A binder for this face of dUTP diphosphatase from the Parcubacteria group had a mixed surface to satisfy. Its strands and loops offered hydrophobic side chains interspersed with hydroxyls, charges and backbone polar groups, so covering the greasy parts risked burying a polar group without a partner. Nothing here was measured: both the structures and the outcomes were computed.

Target sequence: MLSFKVQKLSPNAILPTKNNQDDAGIDIYTNESHTLNPGETYMFSTGIAVEFPRGYVALLWDRSGLGSNGIHRLAGVIDSGYRGEWKVILVNLTKKPYGIKAGDKVIQCVMQKFEPVRIKEVKKLSDTKRAAAGFGSSGR

The starting design was a helical minibinder of 67 residues: QEMTFEEAMEILEQYDPGLADMVRKLLSRSKEEQIKVYRLIYEFYKEMGNEKMARVFAELIKIVEAQ

Backbone model:
């Protein structure tokens, strides 16, 4: 199970939660209140910092409740080396104000594994191994 | 090294296609509004130490300012 260590940076921060263990998304809460006026973009604080292993990236994506109401995220790729406070940038694309209160879920986070690569220049490629690998041979 | 809008969007599309789509939706807004949004995204990535993404949004600001 992937380690996801959370440090509260303020006493009013709320620990991320999962509604269902099988759900990909981790709910992230804001620790501040702000009403997003029509067309407004705002950067919400969370009061948390997070540590997760190298080889992973945290991807922020819209919660269905906010997205269906025209409130969408901007920026949302967080590297494993970042130890600062998580911020959530939201824009209101509607013509109505949308109130967000401290303690509300403002985004969800999905943990994505990626494959690190080592780039190596060679003078000549192997004949059989690379051809077989290129056509779905073993080595997955 | 100046970056065209198309070059900035190619980089952004590969990195975060959802954000690229949002930038396209914001093109109809005033210069001032676009710059305000780009500065917030710049701050997000600059604080994180993601200099590649911070540069993309710094270049988008310059492009909008030049229009």
């Amino acid at each position: 199970m992937l380690s996801f260590k959370v440090q509260k940076l303020s006493p009013n921060a709320i620990l991320p939660t999962k509604n269902n263990q099988d759900d990909a998304g981790i709910d992230i809460y804001t620790n501040e209140s702000h009403t997003l006026n029509p067309g407004e973009t705002y950067m919400f604080s969370t009061g948390i910092a997070v540590e997760f292993p190298r080889g992973y990236v945290a991807l922020l994506w819209d919660r269905s409740g906010l997205g269906s109401n025209g409130i969408h995220r901007l920026a949302g790729v967080i590297d494993s080396g970042y130890r600062g406070e998580w911020k959530v940038i939201l824009v209101n694309l509607t013509k109505k104000p949308y109130g967000i209160k401290a303690g509300d879920k403002v985004i969800q986070c999905v943990m994505q594994k990626f494959e690190p690569v080592r780039i190596k220049e060679v003078k000549k490629l192997s004949d059989t191994k690379r051809a077989a690998a290129g056509f779905g041979s073993s080595g997955r | 090294q100046e970056m065209t809008f198309e070059e900035a969007m190619e980089i952004l599309e590969q990195y975060d296609p959802g954000l690229a789509d949002m930038v396209r939706k914001l093109l109809s807004r005033s210069k001032e509004e676009q710059i305000k949004v780009y500065r917030l995204i710049y701050e997000f990535y600059k604080e994180m130490g993601n200099e590649k993404m911070a540069r993309v949004f710094a270049e988008l600001i310059k492009i909008v300012e030049a229009q």

Its first two helices and the loop between them met the target around Leu74 and Val77, while its third helix ran past target Thr41, Ile89 and Tyr82. Every mutation was made in the binder, and each mutant was built from and compared with the incumbent, the best design up to that point.

The run began with valine 37 to threonine, in the third helix, where the valine rested against target Thr41. The verdict was better predicted binding, and the mutant became the incumbent. Thr37 kept the packing and added a hydrogen bond to the same target residue, although binder Leu19 lost touch with target Ala75. Threonine has nearly the shape of valine, so it probably supplied a polar partner without spoiling the fit.

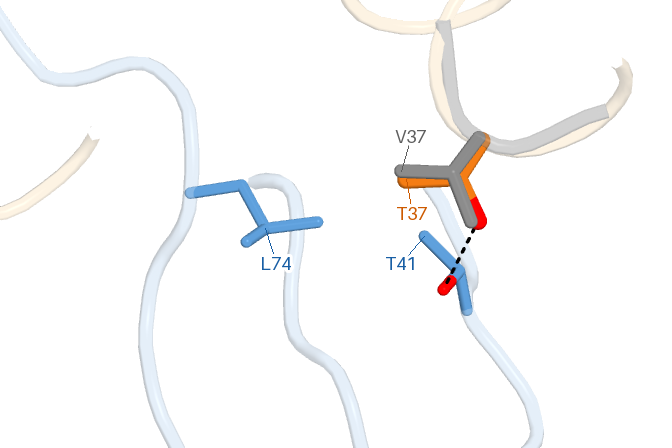
Valine 37 to threonine near target Thr41 and Leu74, with the old side chain in gray, the new one in orange and target residues in blue. Each close-up shows one of several predicted models, with close polar atoms joined by dashes; the description keeps to bonds found in a majority of the models.

The next mutant combined arginine 29 to valine, lysine 36 to arginine and methionine 48 to phenylalanine. The loop arginine had hydrogen-bonded to the backbone of target Gly39, the lysine had grazed Thr41, and the methionine had lain across Val77, Ile78, Asp79 and Tyr82. With these introduced, binding was predicted to weaken sharply. Neither Val29 nor Arg36 held a steady contact, and Phe48 no longer reached target Val77. The lost hydrogen bond and the rigid ring were both plausible causes.

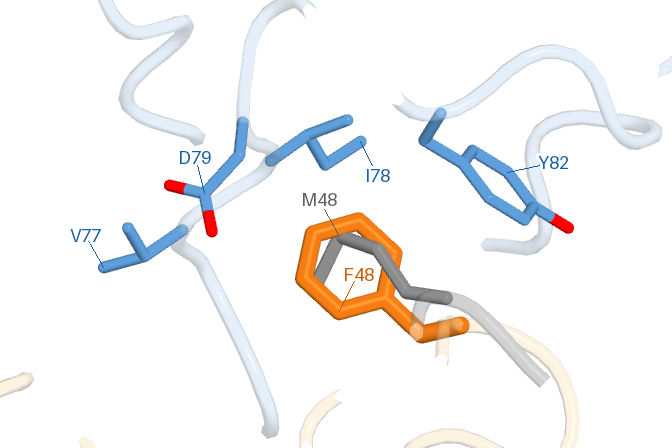
Methionine 48 to phenylalanine, with target Val77, Ile78, Asp79 and Tyr82.

Aspartate 21 to alanine altered a second-helix residue that had no steady contact with the target. With this change made, the binder was expected to bind about equally well, and the incumbent stayed. The alanine made no lasting contact either, which suggested that the carboxylate had contributed little.

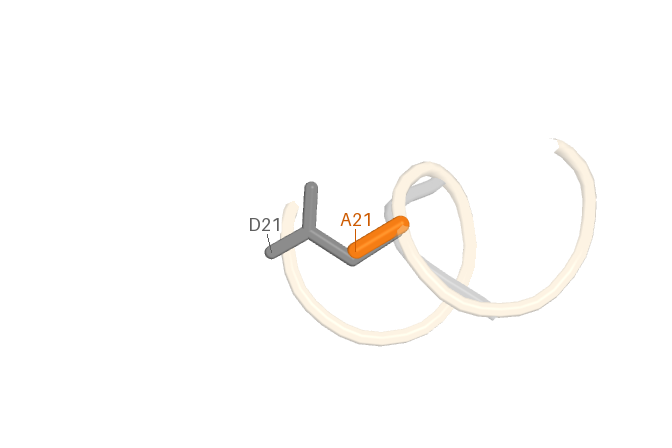
Aspartate 21 to alanine, with no target residue close enough to be drawn.

Leucine 19 to glutamine changed a second-helix side chain that packed against target Leu74. Here the prediction was much weaker binding. Gln19 still touched that leucine and even hydrogen-bonded to its backbone, but binder Phe44 lost target Ile78, and binder Tyr45 lost Ala75. The long amide may have found its partner at the expense of the third helix's seating.

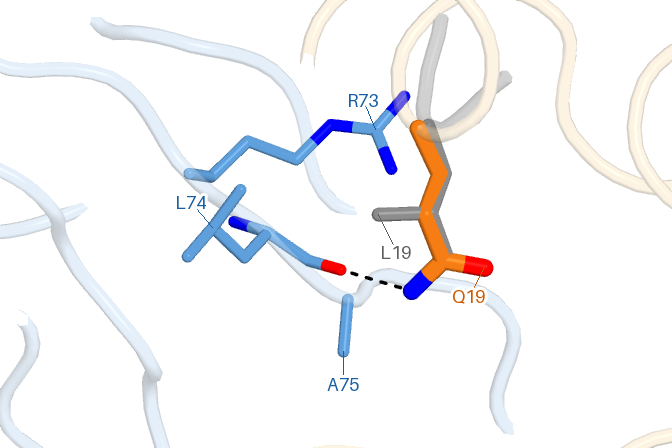
Leucine 19 to glutamine, with target Arg73, Leu74 and Ala75.

Aspartate 16 to threonine, leucine 19 to valine and leucine 40 to aspartate came together. The loop aspartate had formed a salt bridge with target Arg73 and touched Val77, Leu19 had met target Leu74, and Leu40 had covered target Thr41, Tyr42 and Met43. Once they were introduced, modelled binding fell steeply, and the binder could not be placed reliably. Removing a salt bridge or putting a carboxylate on a largely nonpolar patch could each have sufficed.

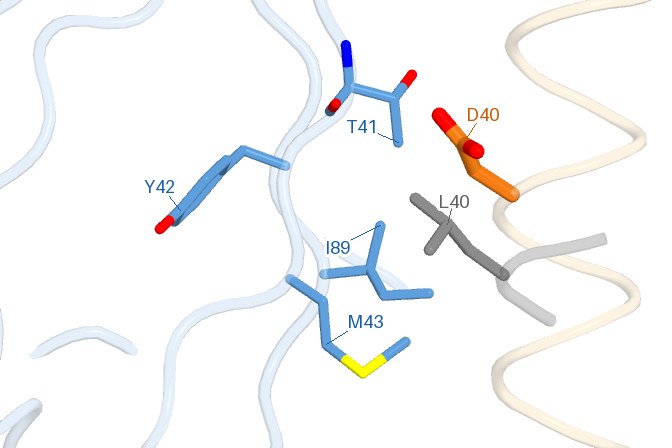
Leucine 40 to aspartate, with target Thr41, Tyr42, Met43 and Ile89.

Another mutant carried lysine 25 to phenylalanine, arginine 29 to threonine and leucine 40 to arginine. The lysine had brushed target Leu93, the arginine had bonded to the Gly39 backbone, and the leucine had sat on the strand from Thr41 to Met43. So altered, the binder was predicted to bind far worse, with no trustworthy arrangement to inspect. A charge at binder position 40 was again suspect, but so was the loss of Arg29.

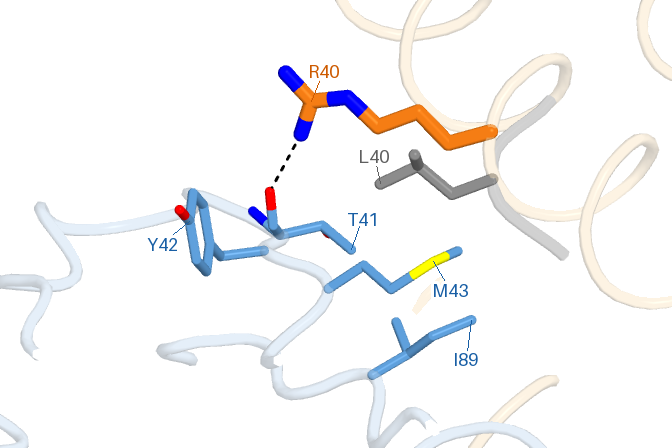
Leucine 40 to arginine, with target Thr41, Tyr42, Met43 and Ile89.

Glutamate 13 to lysine and valine 23 to isoleucine, both at positions without steady target contacts, accompanied phenylalanine 44 to leucine. That third-helix ring had spanned target Ala75, Ile78, Lys87 and Ile89. The result was better predicted binding, and all three mutations passed into the new incumbent. Lys13 and Ile23 stayed off the target, and Leu44 retained only Ile89. Elsewhere, binder Asp16 gained a hydrogen bond to the target Gly76 backbone, binder Leu19 regained Ala75, and binder Glu47 formed a salt bridge with Lys87. The smaller side chain may have let the helices settle, though its effect was not isolated.

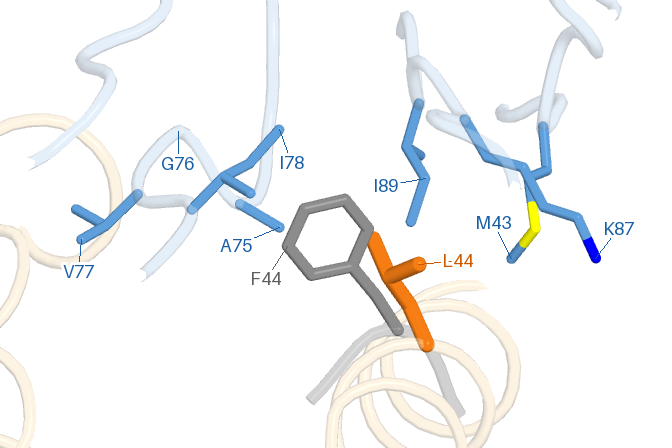
Phenylalanine 44 to leucine, with target Met43, Ala75, Ile78, Lys87 and Ile89 among the residues drawn.

Tyrosine 15 to leucine, glycine 18 to glutamate and leucine 40 to serine followed. The first-helix tyrosine had leaned on target Val77, the glycine had skimmed Arg73, and the leucine had covered Thr41 and Met43. With this set introduced, binding was computed to weaken greatly, and the complex was too uncertain to read. Shrinking the side chains at 15 and 40 probably sacrificed packing that a glutamate near the target arginine could not repay.

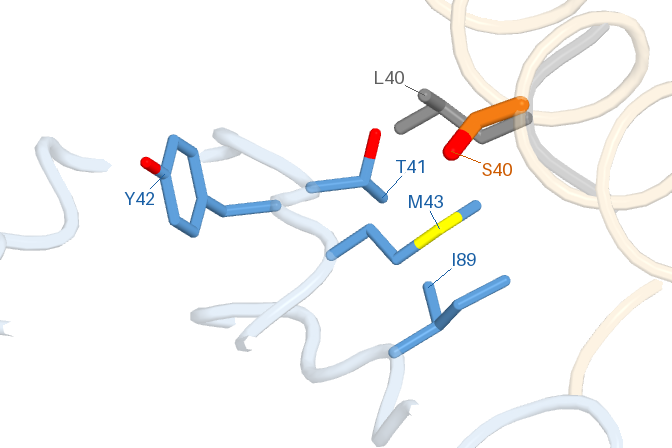
Leucine 40 to serine, laid onto the incumbent's pose, with target Thr41, Tyr42, Met43 and Ile89.

Arginine 29 to leucine was paired with leucine 40 to asparagine, altering the hydrogen bond to target Gly39 and the packing on Thr41 and Met43. With both made, the binder was expected to bind worse. Leu29 touched Gly39 without bonding, Asn40 kept only Met43, and binder Glu47 lost its salt bridge to Lys87. New packing by binder Lys25 and Leu26 around target Leu74, Val91 and Leu93 apparently did not compensate.

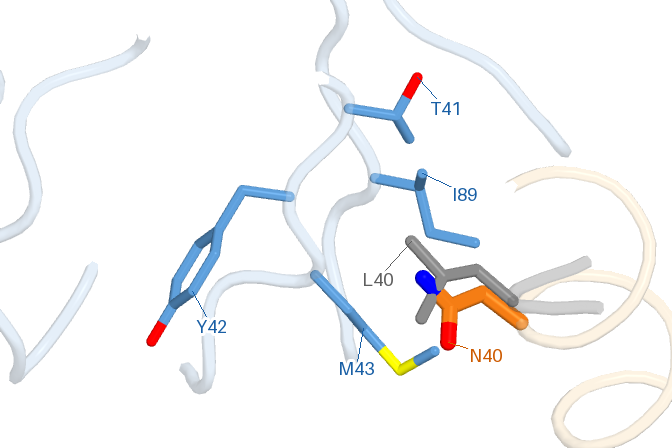
Leucine 40 to asparagine, with target Thr41, Tyr42, Met43 and Ile89.

Leucine 19 to asparagine came with tyrosine 45 to lysine. The leucine had contacted target Leu74 and Ala75, while the third-helix tyrosine only grazed Ala75. The prediction for this mutant was roughly unchanged binding, and it was not kept. Asn19 held target Leu74 but lost Ala75, and Lys45 hydrogen-bonded to the target Val77 backbone. Asparagine is closer to leucine in length than glutamine is, which might explain why this amide was tolerated, although the lysine could have masked a cost.

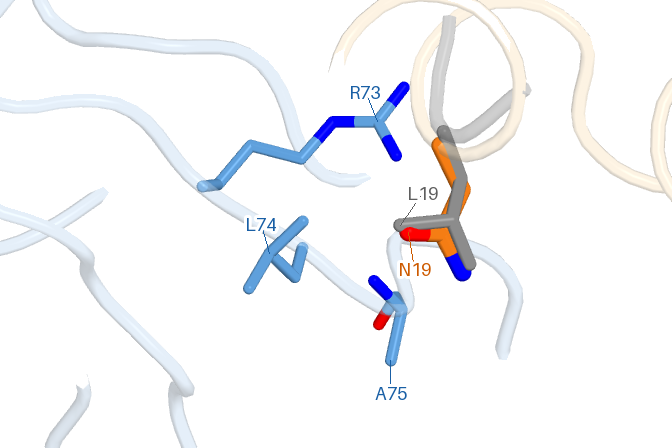
Leucine 19 to asparagine, with target Arg73, Leu74 and Ala75.

Leucine 44 to isoleucine exchanged one isomer for another where the binder met target Ile89. With it introduced, predicted binding dropped sharply. Yet Ile44 touched target Met43 and Lys87 as well as Ile89, so the contacts did not explain the loss. Branching next to the backbone, which leucine and phenylalanine both lack, may have suited this helical position poorly.

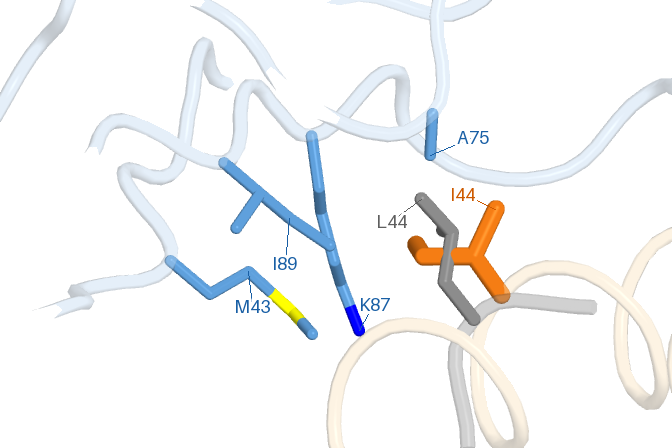
Leucine 44 to isoleucine, with target Met43, Ala75, Lys87 and Ile89.

Aspartate 16 to serine changed the loop residue that paired with target Arg73, bonded to the Gly76 backbone and packed on Val77. With this one mutation made, the binder was predicted to bind far worse, and it took up no dependable position. A short, neutral hydroxyl cannot form a salt bridge, so the carboxylate looked like an anchor, consistent with the earlier mutant carrying threonine here.

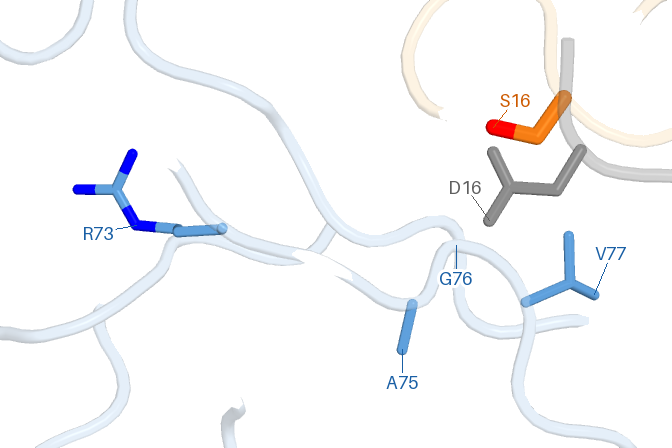
Aspartate 16 to serine, with target Arg73, Ala75, Gly76 and Val77.

Methionine 22 to valine, threonine 37 to tyrosine and glutamate 47 to methionine were tried together. The second-helix methionine had packed on target His72, Leu74 and Leu93, the threonine had bonded to Thr41, and the glutamate had engaged Tyr82 and Lys87. The computed verdict was much poorer binding, without a credible docking geometry. Each mutation disturbed a different part of the interface, so the blame could not be divided.

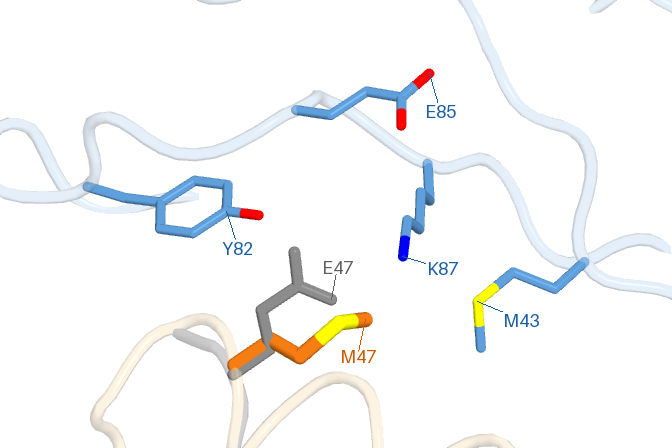
Glutamate 47 to methionine, laid onto the incumbent's pose, with target Met43, Tyr82, Glu85 and Lys87.

Leucine 26 to tryptophan was combined with threonine 37 to tyrosine. The second-helix leucine had lightly touched target Val91 and Leu93, and the threonine had been bonded to Thr41. With the two rings introduced, binding was predicted to weaken severely, and the binder's placement became uncertain. Crowding seemed likely, since valine and threonine had both fitted at 37, but the tryptophan could also have been responsible.

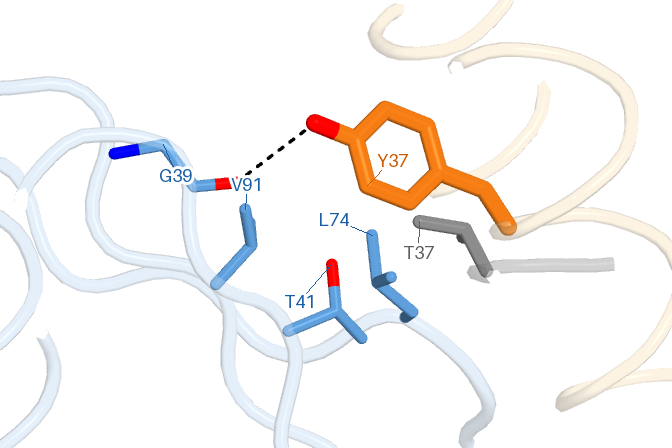
Threonine 37 to tyrosine, with target Gly39, Thr41, Leu74 and Val91.

Methionine 22 to leucine, leucine 40 to tryptophan and leucine 44 to isoleucine altered the packing on target His72, Leu74 and Leu93, on Thr41 and Met43, and on Ile89, respectively. With these made, the binder was expected to bind far worse, and no convincing complex emerged. Ile44 had already been costly alone, so this said little about the other two.

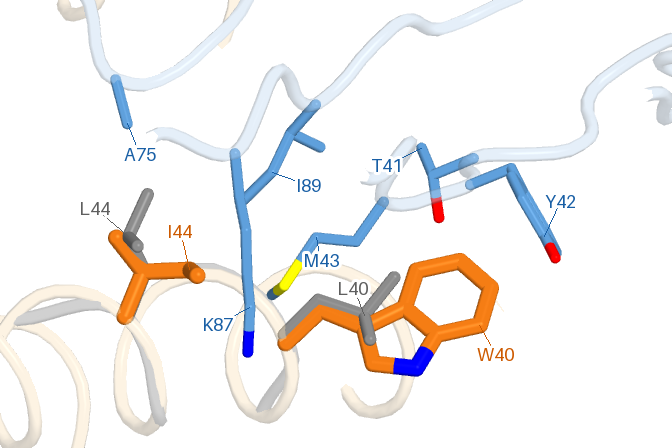
Leucine 40 to tryptophan and leucine 44 to isoleucine, laid onto the incumbent's pose, with target Thr41, Met43, Lys87 and Ile89 among the residues drawn.

Glycine 18 to asparagine went with isoleucine 41 to valine. The glycine had lain just within reach of target Arg73, and the third-helix isoleucine had packed on Leu74. The answer here was weaker predicted binding. Asn18 still only skimmed the arginine, Val41 kept target Leu74, and binder Leu40 picked up Tyr42, so the contacts offered no clear cause.

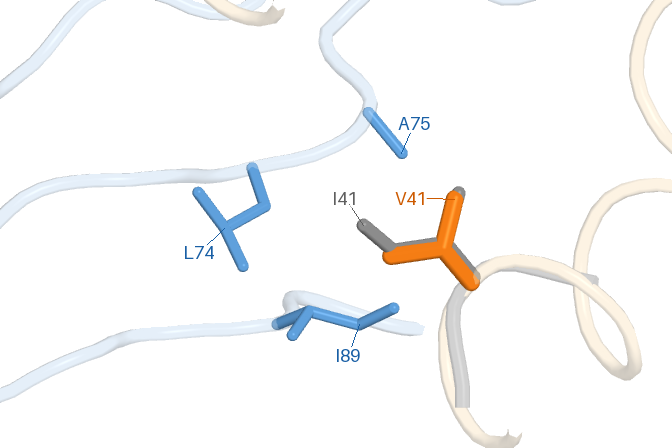
Isoleucine 41 to valine, with target Leu74, Ala75 and Ile89.

Isoleucine 41 to arginine and leucine 44 to valine changed the side chains facing target Leu74 and Ile89. Once they were introduced, modelled binding weakened drastically, leaving the binder without a well-defined seat. Arginine probably brought a charge into hydrophobic surroundings, while valine repeated the branching that isoleucine had brought to position 44.

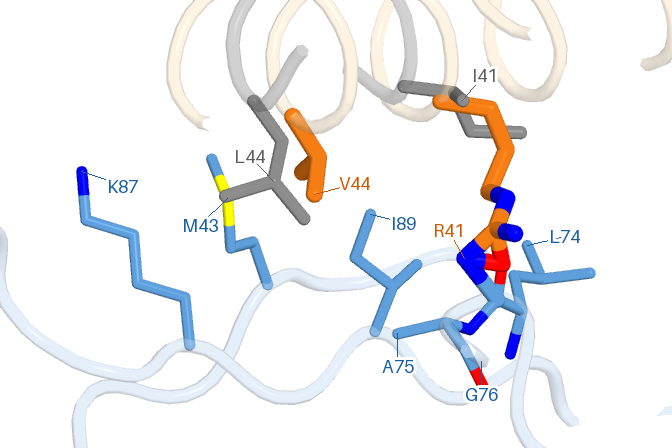
Isoleucine 41 to arginine and leucine 44 to valine, with target Met43, Leu74, Lys87 and Ile89 among the residues drawn.

Leucine 19 to asparagine returned, now with leucine 40 to isoleucine. Leu19 had touched target Leu74 and Ala75, and Leu40 had touched target Thr41 and Met43. With both made, the binder was predicted to bind better, and this mutant became the incumbent. Asn19 kept target Leu74, Ile40 held Thr41 while trading Met43 for Ile89, and binder Leu44 spread onto target Met43 and Lys87. Positions 40 and 44, a helical turn apart, may have shared the surface more snugly, though neither mutation was tested alone.

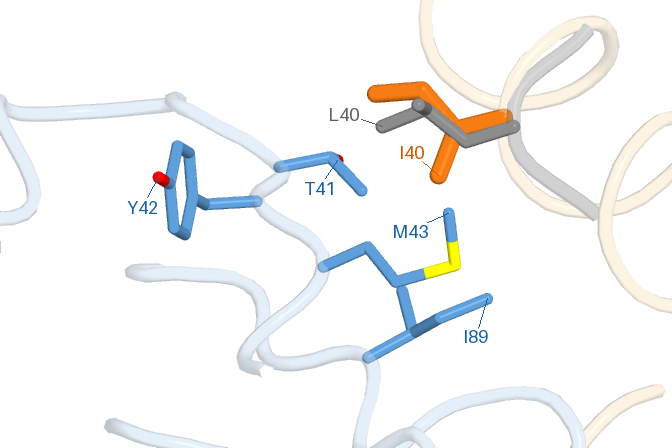
Leucine 40 to isoleucine, with target Thr41, Tyr42, Met43 and Ile89.

Glycine 18 to proline, lysine 25 to arginine and isoleucine 41 to valine were then combined. The glycine had grazed target Arg73, the lysine had lacked a steady partner, and the isoleucine had rested on Leu74. The prediction was essentially unchanged binding, and the incumbent stood. Pro18 packed on target Arg73, Arg25 on Leu93, and Val41 on Leu74 and Ile89. The extra contacts brought no clear gain, perhaps because they only offset the smaller valine.

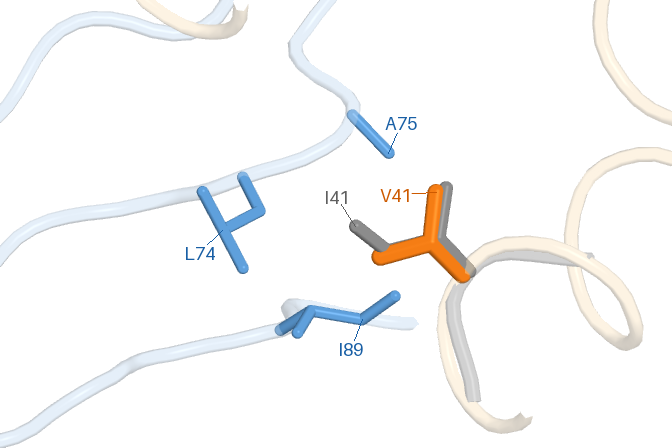
Isoleucine 41 to valine, with target Leu74, Ala75 and Ile89.

The best design overall therefore carried Lys13, Asn19, Ile23, Thr37, Ile40 and Leu44. It was predicted to bind far better than the starting design, and its interface was modelled with confidence.

Final sequence: QEMTFEEAMEILKQYDPGNADMIRKLLSRSKEEQIKTYRIIYELYKEMGNEKMARVFAELIKIVEAQ

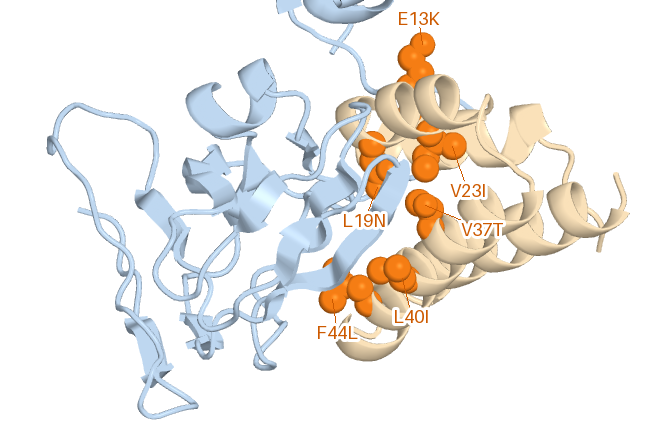
The whole final complex, with the target in pale blue, the binder in pale orange and the side chains that differ from the start as orange spheres.

The predictions favored a binder with well-placed polar anchors around closely fitted hydrophobic packing. The clearest anchors, each supported by a single mutation, were binder Asp16, facing target Arg73 and the Gly76 backbone, and binder Thr37, hydrogen-bonded to target Thr41. Binder Arg29 at the target Gly39 backbone also seemed worth keeping, though it was only ever changed in company.

Between these, the preferred side chains were aliphatic and of moderate size: isoleucine at binder position 40 against target Thr41 and Ile89, isoleucine at 41 against Leu74, and leucine at 44 against Met43, Lys87 and Ile89. Binder Met22 and Asn19 also covered target Leu74, while binder Tyr15 rested on target Val77, and binder Glu47 and Met48 on target Tyr82.

The models argued against a neutral residue at binder position 16, glutamine at 19 and branching next to the backbone at 44. Less certainly, since other mutations came along, they disfavored polar or charged residues at 40, arginine at 41 and large rings at 26, 37, 40 and 48. Shape appeared to matter more than added contacts, as even an isomer could sharply lower predicted binding.